# Designing a nanobody against a DNA repair methyltransferase

An arginine on a loop is the most distinctive residue of this site on the target, methylated-DNA--[protein]-cysteine S-methyltransferase from Pseudomonadota. Every structure and outcome here is computed, and none is measured.

Target sequence: MEPLASGYTLFETRLGWIGIAWTPAGVLHLQLPESDRRSTAARLLKRGSPAIAAEPPARVQEAIAAIERYAGGEKVDFSAIELDLDGSDEFRRAIYRQARSLSYGETTTYGALAESAGHPGMARETGQAMASNPVPIIIPCHRVLAAGGRMGGFSAPGGQATKRRLLEMERARPPSPAGQAAFPF

Starting nanobody (VHH): QWQLVESGGGLVQAGGSLRLSCTASGFTSPIYLMGWYRQTAGNEREWVALIFRSGKINYADSVKGRFTISRDNAKNTVYLQMNSLKPEDTAVYYCTADVRLESGEIENYWGQGTPVTVSS

Predicted starting complex, target first:
């Protein structure tokens, strides 16, 4: 039995061309759209080790289909998609695991996320982990905001504009700090 | 000025068929996809079918095998052939089109909707 090969492919969505790369352990990188297919592929490949353009295996095809539905505006749960996070340190893996518990339309802050992940007081480092998120959408870094519900940064092309678009698509609710009632934006 | 003009909605018995059409005009940037969404009262608009400029087609699972999206480039028109209709297909059907600006941004455009009622 031959081992599953690593690879990458590009696929069209309503958000634009998205790149996905994988290893036998799971999805390795997701590249949100650049201006076109070629520039999206170039940025995907620049982020990690070279991968061979290939037909995605069945479990990566499932991830692609889920992202296509999400980009169309459907509520999608990405929690079952296997990721290859071996290249991330222990702190980042804890932060990403906790971020993946955020549901469609929910938000939190960098500080609250850090506390939930067992790293209280590490909001700045959490922001750095979100900025270097290898698999946006599946690890929902767009759902993590600065204090007071401010947008904060975003690593995808278009920065805050892309993050705002994703939050608007989800009709996201503001984070609820401990001891405070939610308030409308 | 741009337009998305929908037609073909109406009342049909369960098991019947309808063909929706949507004609696009007046767009200054190339349309990179067109498609159909639907909405029932009190619910969010849901995906039905998309057709990309490349010819790629995506269907929602709930309509796969029953609905067919197609395109006539000469008429700048997309069609939704709806077969084996069920009462749960009752909704207002909206045409959508996306253009890609030179900046790389995607703009979404929507028609006014055409109602479809499937009686049992």
């Amino acid at each position: 039995m031959e081992p599953l090969a690593s690879g990458y492919t590009l696929f069209e969505t309503r958000l634009g061309w998205i790149g996905i790369a994988w290893t036998p352990a799971g999805v390795l990188h997701l590249q949100l759209p650049e201006s076109d297919r070629r520039s999206t592929a170039a940025r995907l490949l620049k982020r990690g080790s070279p991968a061979i353009a290939a037909e995605p295996p069945a479990r990566v095809q499932e991830a692609i289909a889920a992202i296509e539905r999400y980009a169309g505006g459907e509520k999608v749960d990405f929690s079952a998609i296997e990721l290859d996070l071996d290249g991330s340190d222990e702190f980042r893996r804890a932060i990403y695991r906790q971020a993946r518990s955020l549901s469609y339309g929910e938000t939190t802050t960098y500080g609250a996320l850090a506390e939930s992940a067992g790293h209280p007081g590490m909001a700045r480092e959490t922001g750095q982990a979100m900025a270097s998120n290898p698999v946006p959408i599946i690890i929902p870094c767009h759902r993590v905001l600065a204090a007071g519900g401010r947008m904060g940064g975003f690593s995808a092309p278009g920065g805050q504009a892309t993050k705002r678009r994703l939050l608007e698509m989800e009709r996201a609710r503001p984070p609820s700090p401990a001891g405070q009632a939610a308030f409308p934006f | 000025q741009w337009q998305l003009v929908e037609s073909g909605g109406g009342l049909v018995q369960a098991g019947g068929s309808l063909r929706l059409s949507c004609t696009a005009s007046g767009f200054t940037s190339p349309i990179y996809l067109m498609g159909w969404y639907r909405q029932t009262a009190g619910n969010e608009r849901e995906w039905v079918a998309l057709i990309f400029r490349s010819g790629k087609i995506n269907y929602a699972d709930s309509v796969k095998g029953r609905f067919t999206i197609s395109r006539d480039n000469a008429k700048n028109t997309v069609y939704l052939q709806m077969n084996s209709l069920k009462p749960e297909d009752t909704a207002v059907y909206y045409c959508t089109a996306d253009v890609r600006l030179e900046s790389g941004e995607i703009e979404n455009y929507w028609g006014q909707g055409t109602p479809v009622t499937v009686s049992s």

Numbering is sequential along each chain and follows no antibody scheme. The arginine is target Arg14, initially surrounded by binder Leu33, Tyr37, Thr96 and Asp98. The binder's CDR2 meets target Glu12 on a strand and Glu68 on a helix, while framework Trp47 rests against target Arg69.

## Candidate 1: F52K

Binder Phe52 in CDR2 lies against target Glu12 and Thr13. Is F52K favourable or unfavourable for binding?

Result: Strongly unfavourable, by prediction. No reliable binding pose emerges. A flexible, charged lysine probably cannot replace the ring's flat packing surface, even beside a glutamate.

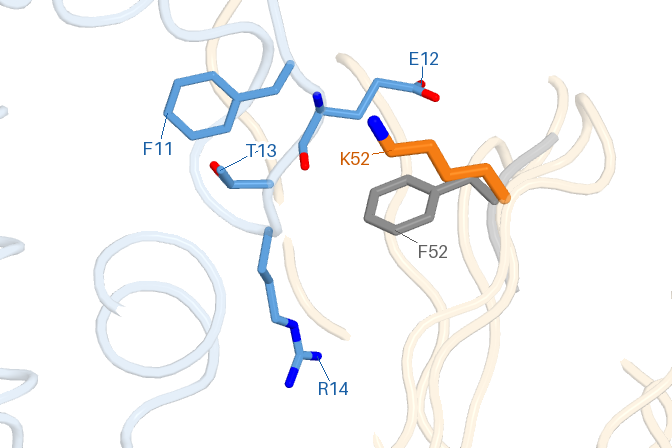
F52K laid onto the earlier pose, with the old side chain gray, the new one orange and target residues, including Glu12 and Thr13, blue. Throughout, dashed lines are the polar contacts of just the one model drawn; only those that persist from model to model count as bonds in the text.

## Candidate 2: T96S

Binder Thr96 in CDR3 hydrogen-bonds to target Arg14. Before T96S goes on an order sheet, does it hurt binding?

Result: Yes, predicted binding suffers. Ser96 makes no lasting contact, and binder Tyr37 loses its packing against target Gly72. Threonine's methyl group may hold the hydroxyl toward the arginine.

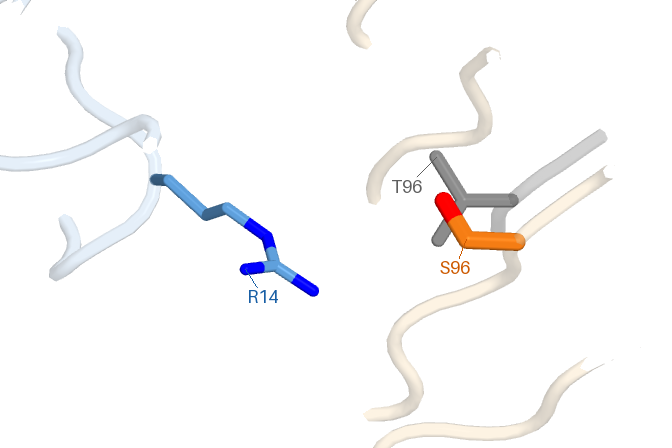
T96S beside target Arg14.

## Candidate 3: Y32F and D98E

Binder Tyr32 in CDR1 hydrogen-bonds to the backbone of target Thr13, and Asp98 in CDR3 forms a salt bridge with target Arg14. Do Y32F and D98E together favour or disfavour binding?

Result: They heavily disfavour modelled binding, leaving the nanobody's placement uncertain. Removing the hydroxyl or lengthening the acid could each spoil a polar contact, but their effects cannot be separated.

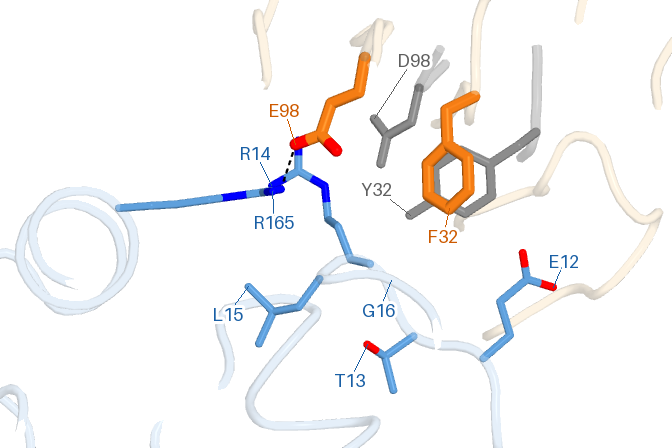
Y32F and D98E with target Thr13, Arg14 and nearby residues.

## Candidate 4: K56Y

Binder Lys56 in CDR2 hydrogen-bonds to the backbone of target Glu12 and forms a salt bridge with target Glu68. Claim: K56Y makes a better binder. Agree or disagree?

Result: Disagree; it is predicted to bind far worse, with no dependable pose. The likely cause is that tyrosine lacks the positive tip linking the target's strand and helix.

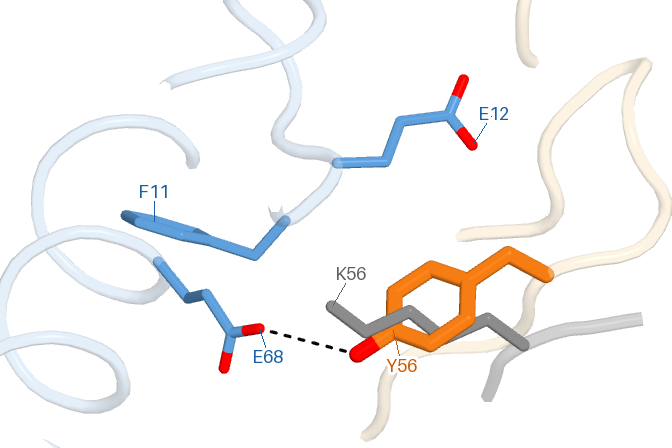
K56Y beside target Phe11, Glu12 and Glu68.

## Candidate 5: R100K and N108P

In the binder's CDR3, Arg100 grazes target Gly16 and Ser35, while Asn108 brushes target Arg14 and Arg165. Do R100K and N108P together help or hurt?

Result: They help predicted binding, and both enter the working design. Lys100 hydrogen-bonds to the backbone of target Ser35, Pro108 only skims target Arg14, and binder Tyr32 gains packing against target Gly16. The new bond may contribute, as may stiffening of the loop by proline, but neither swap can take the credit alone.

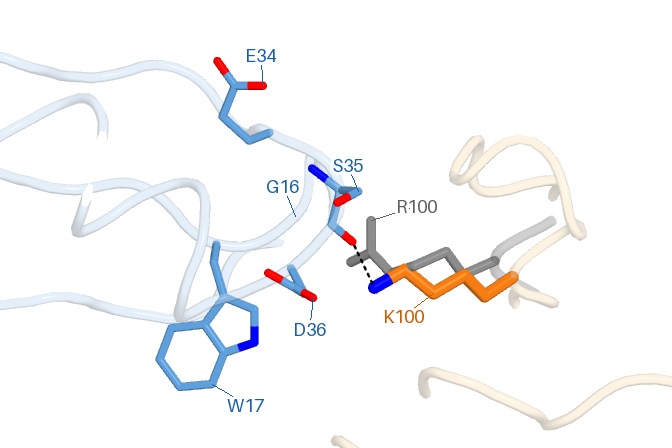
R100K near target Gly16, Trp17 and Ser35.

## Candidate 6: K56Q

Binder Lys56 still links the backbone of target Glu12 to the side chain of target Glu68. Is K56Q favourable or unfavourable?

Result: Very unfavourable for computed binding, and no convincing complex forms. Glutamine can donate hydrogen bonds but is uncharged, which suggests that polarity alone is insufficient here.

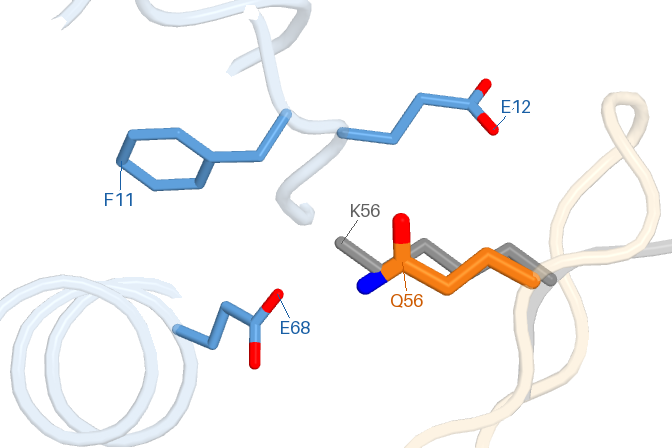
K56Q superimposed on the earlier pose, near target Glu12 and Glu68.

## Candidate 7: V99T

Binder Val99 in CDR3 has no persistent contact with the target. Would ordering V99T mean giving up some binding?

Result: No, it is predicted to help, and it joins the working design. Thr99 is similar in shape and more polar, but it has no regular target partner either, so the contacts do not explain the gain.

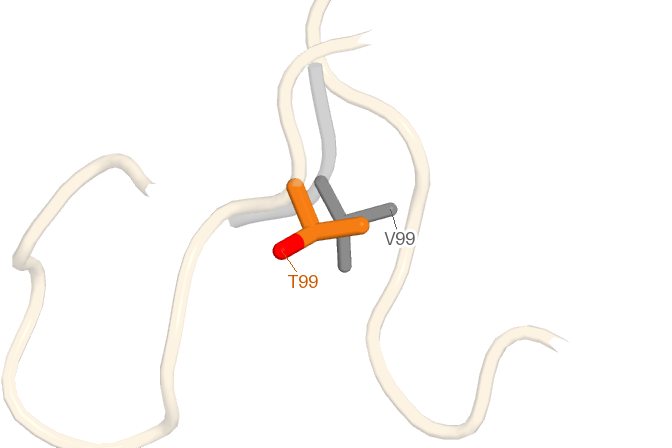
V99T, with no target residue close enough to be drawn.

## Candidate 8: K56Y

With Thr99 in place, binder Lys56 engages the target's Glu12 backbone and Glu68 as before. Does K56Y favour or disfavour binding in this setting?

Result: It sharply disfavours predicted binding, again without a trustworthy pose. The CDR3 swaps apparently cannot make up for losing the lysine.

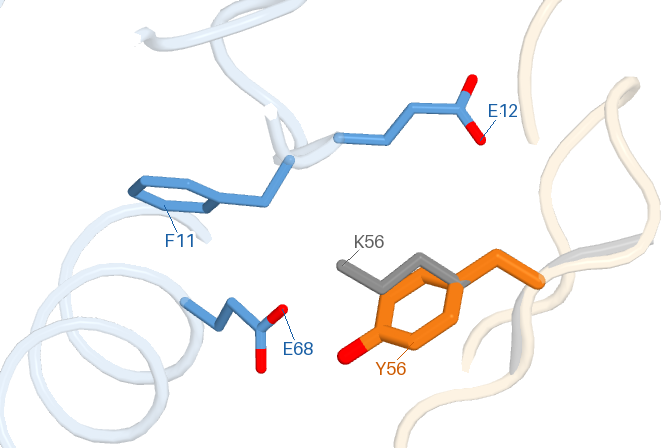
K56Y laid onto the earlier pose, beside target Glu12 and Glu68.

## Candidate 9: N58L

Binder Asn58 in CDR2 only just reaches target Glu68. Claim: the N58L variant binds better than the working design. Agree or disagree?

Result: Agree, it is expected to bind better, and N58L is carried forward. Leu58 packs against target Glu68. Glutamate has a nonpolar stem beneath its charge, which plausibly gives leucine a surface to rest on.

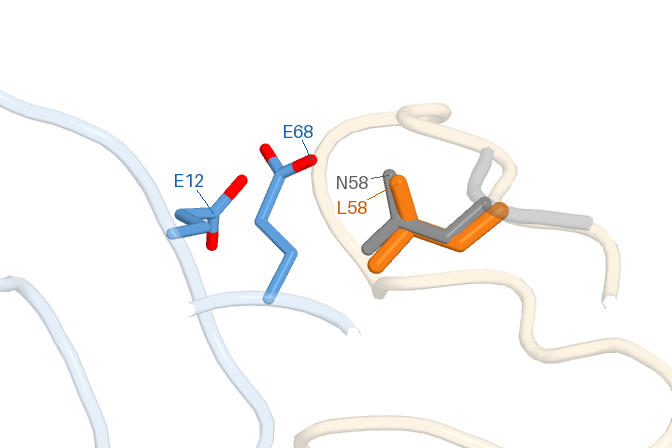
N58L with target Glu12 and Glu68.

## Candidate 10: F52Y

The ring of binder Phe52 covers target Glu12 and Thr13. Does F52Y, which adds a hydroxyl, help or hurt?

Result: It hurts predicted binding badly, and the nanobody cannot be placed with confidence. The hydroxyl may lack either room or a hydrogen-bonding partner.

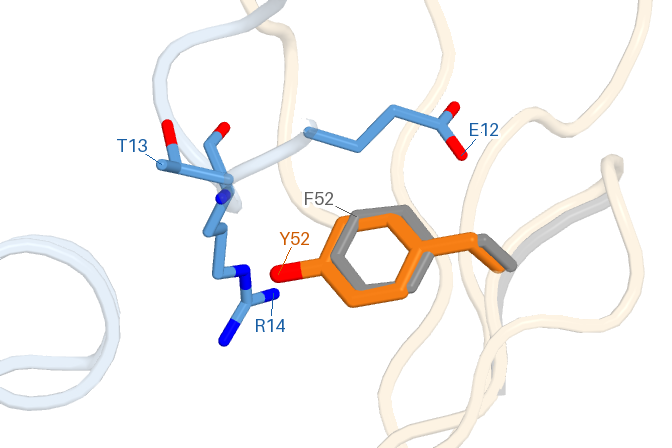
F52Y overlaid on the earlier pose, with target Glu12, Thr13 and Arg14.

## Candidate 11: F52L

F52L puts a branched aliphatic side chain where binder Phe52 meets target Glu12 and Thr13. Is that favourable or unfavourable?

Result: Highly unfavourable in the prediction. Leu52 touches target Glu12 but not Thr13, and the pose shifts. Binder Tyr32 gains a hydrogen bond to target Glu12, while binder Leu50 and Ile106 settle against target Arg14 and Arg165, respectively. However, binder Glu44 loses its packing and salt bridge with target Arg171, and binder Asp98 stops packing against target Arg14. The ring's shape seems to matter beyond its hydrophobicity.

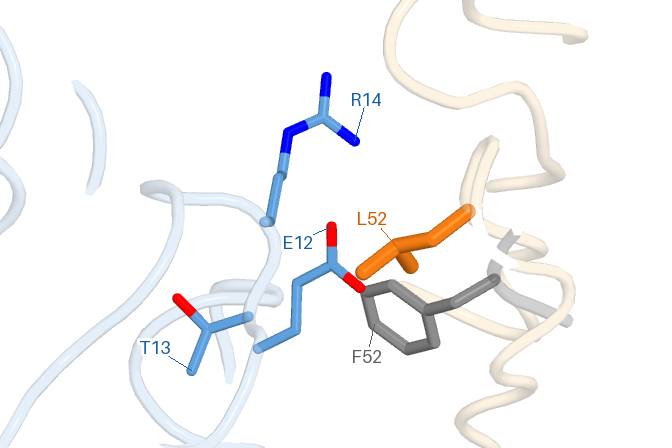
F52L beside target Glu12, Thr13 and Arg14.

## Candidate 12: F52W and S103G

Binder Phe52 sits on target Glu12 and Thr13, and Ser103 in CDR3 lightly touches target Ser35. Before F52W and S103G are ordered together, do they hurt binding?

Result: Yes, computed binding suffers greatly, and no clear pose is found. An oversized tryptophan would fit the other results at position 52, although added loop flexibility from glycine could also contribute.

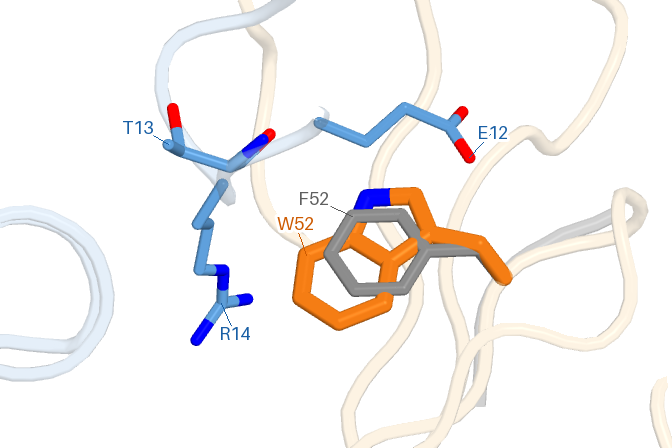
F52W placed on the earlier pose, with target Glu12, Thr13 and Arg14.

## Candidate 13: D98W

Binder Asp98 packs against target Arg14 and pairs with its charge. Does D98W favour or disfavour binding?

Result: It strongly disfavours modelled binding. Trp98 keeps the packing but cannot form the salt bridge, and binder Thr96 loses its hydrogen bond to the arginine. Binder Tyr32 moves its hydrogen bond from the backbone of target Thr13 to that of Arg14, and binder Trp47 gains contact with target Gly72. Bulk appears to be a poor substitute for the polar network.

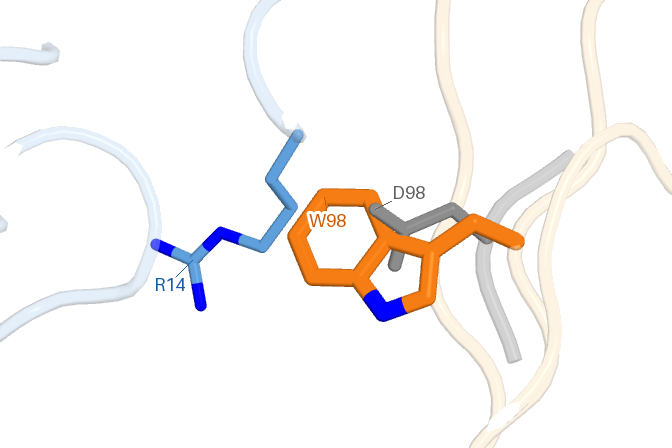
D98W against target Arg14.

## Candidate 14: L58D and D98N

Binder Leu58 rests on target Glu68, and binder Asp98 has its packing and salt bridge with target Arg14. Claim: L58D with D98N improves on the working design. Agree or disagree?

Result: Disagree; predicted binding is much worse. Asp58 brings a negative charge close to target Glu68. Asn98 packs against target Arg14 and hydrogen-bonds to its backbone and side chain, but the salt bridge is gone. Binder Ile106 gains a hydrogen bond from its backbone to target Arg165, while binder Trp47 loses its bond to target Glu74. Repulsion, the missing charge pair or both could be responsible.

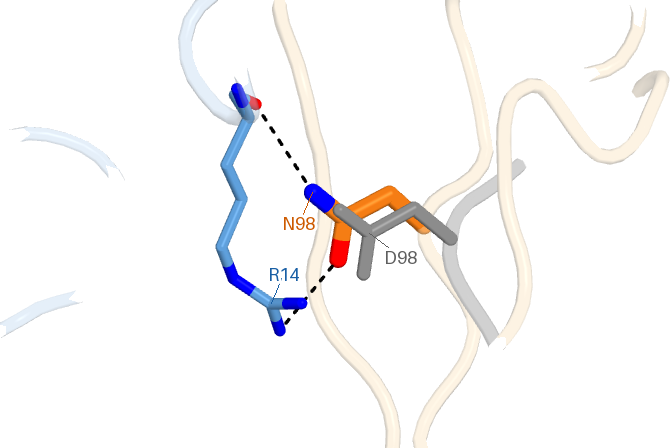
D98N beside target Arg14.

## Candidate 15: K56L

The amino group of binder Lys56 reaches the target's Glu12 backbone and Glu68. Does K56L help or hurt?

Result: It hurts severely in the prediction, and no credible pose remains. Leucine's side chain offers neither a hydrogen bond nor a charge. As with tyrosine and glutamine, the lost charge is a likely cause.

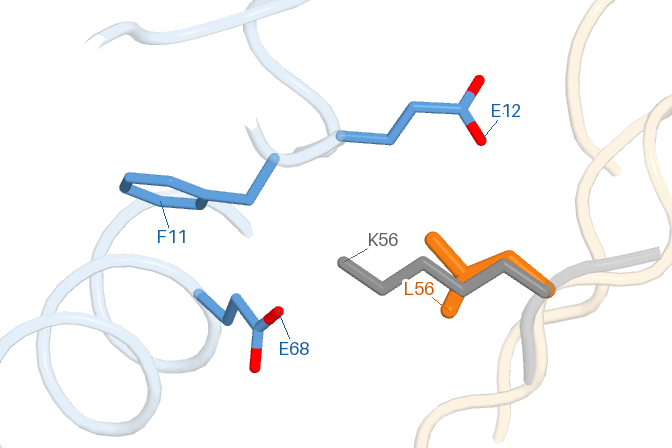
K56L superimposed on the earlier pose, with target Glu12 and Glu68.

## Candidate 16: L58S

Binder Leu58 leans on target Glu68. Is L58S favourable or unfavourable?

Result: Unfavourable for predicted binding. Ser58 keeps no consistent target contact, probably because it is too short to pack as leucine does.

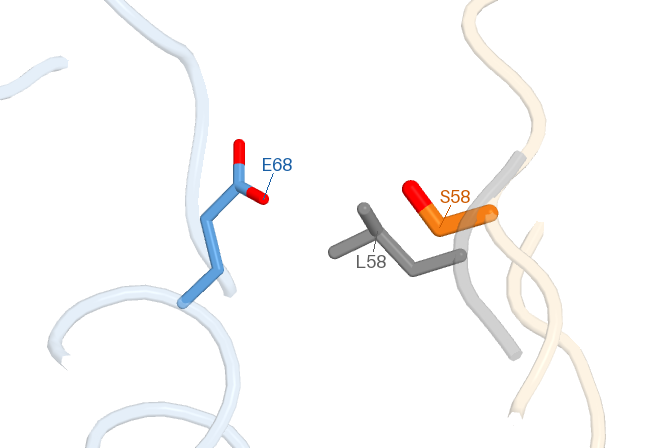
L58S near target Glu68.

## What this target wants from a binder

The best design is candidate 9, carrying N58L, V99T, R100K and N108P. It is predicted to bind far better than the starting nanobody, and its interface is modelled with confidence.

Final sequence: QWQLVESGGGLVQAGGSLRLSCTASGFTSPIYLMGWYRQTAGNEREWVALIFRSGKILYADSVKGRFTISRDNAKNTVYLQMNSLKPEDTAVYYCTADTKLESGEIEPYWGQGTPVTVSS

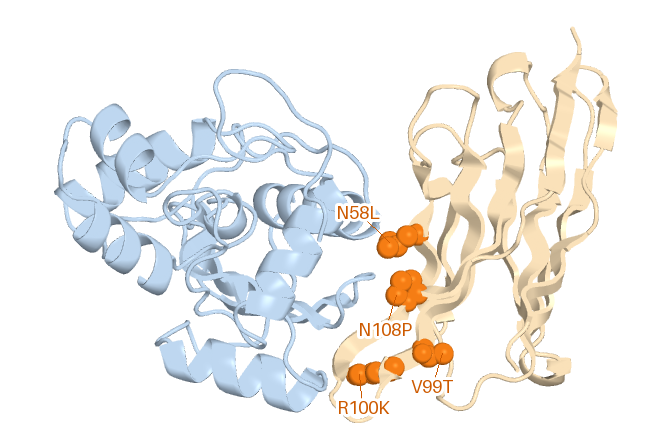
The final complex, with the target pale blue, the binder pale orange and side chains that differ from the start as orange spheres.

Around target Arg14, the predictions favour keeping the binder's short acid at 98 and threonine at 96, alongside Leu33 and Tyr37. In CDR2 they favour phenylalanine at 52 against target Glu12 and Thr13, with positively charged lysine at 56 and nonpolar leucine at 58 meeting target Glu68. In CDR3 they favour Lys100 and Pro108 as a pair, and Thr99 for reasons that remain unclear. Binder Tyr32, Glu44, Trp47, Ser54 and Ile106 complete the modelled interface, though none is tested alone.

The predictions argue against altering the ring at 52, removing the charge at 56, shrinking 58 or 96 to serine, or putting a bulky aromatic at 98. An acid at 58 also looks risky, although it appears only alongside another swap.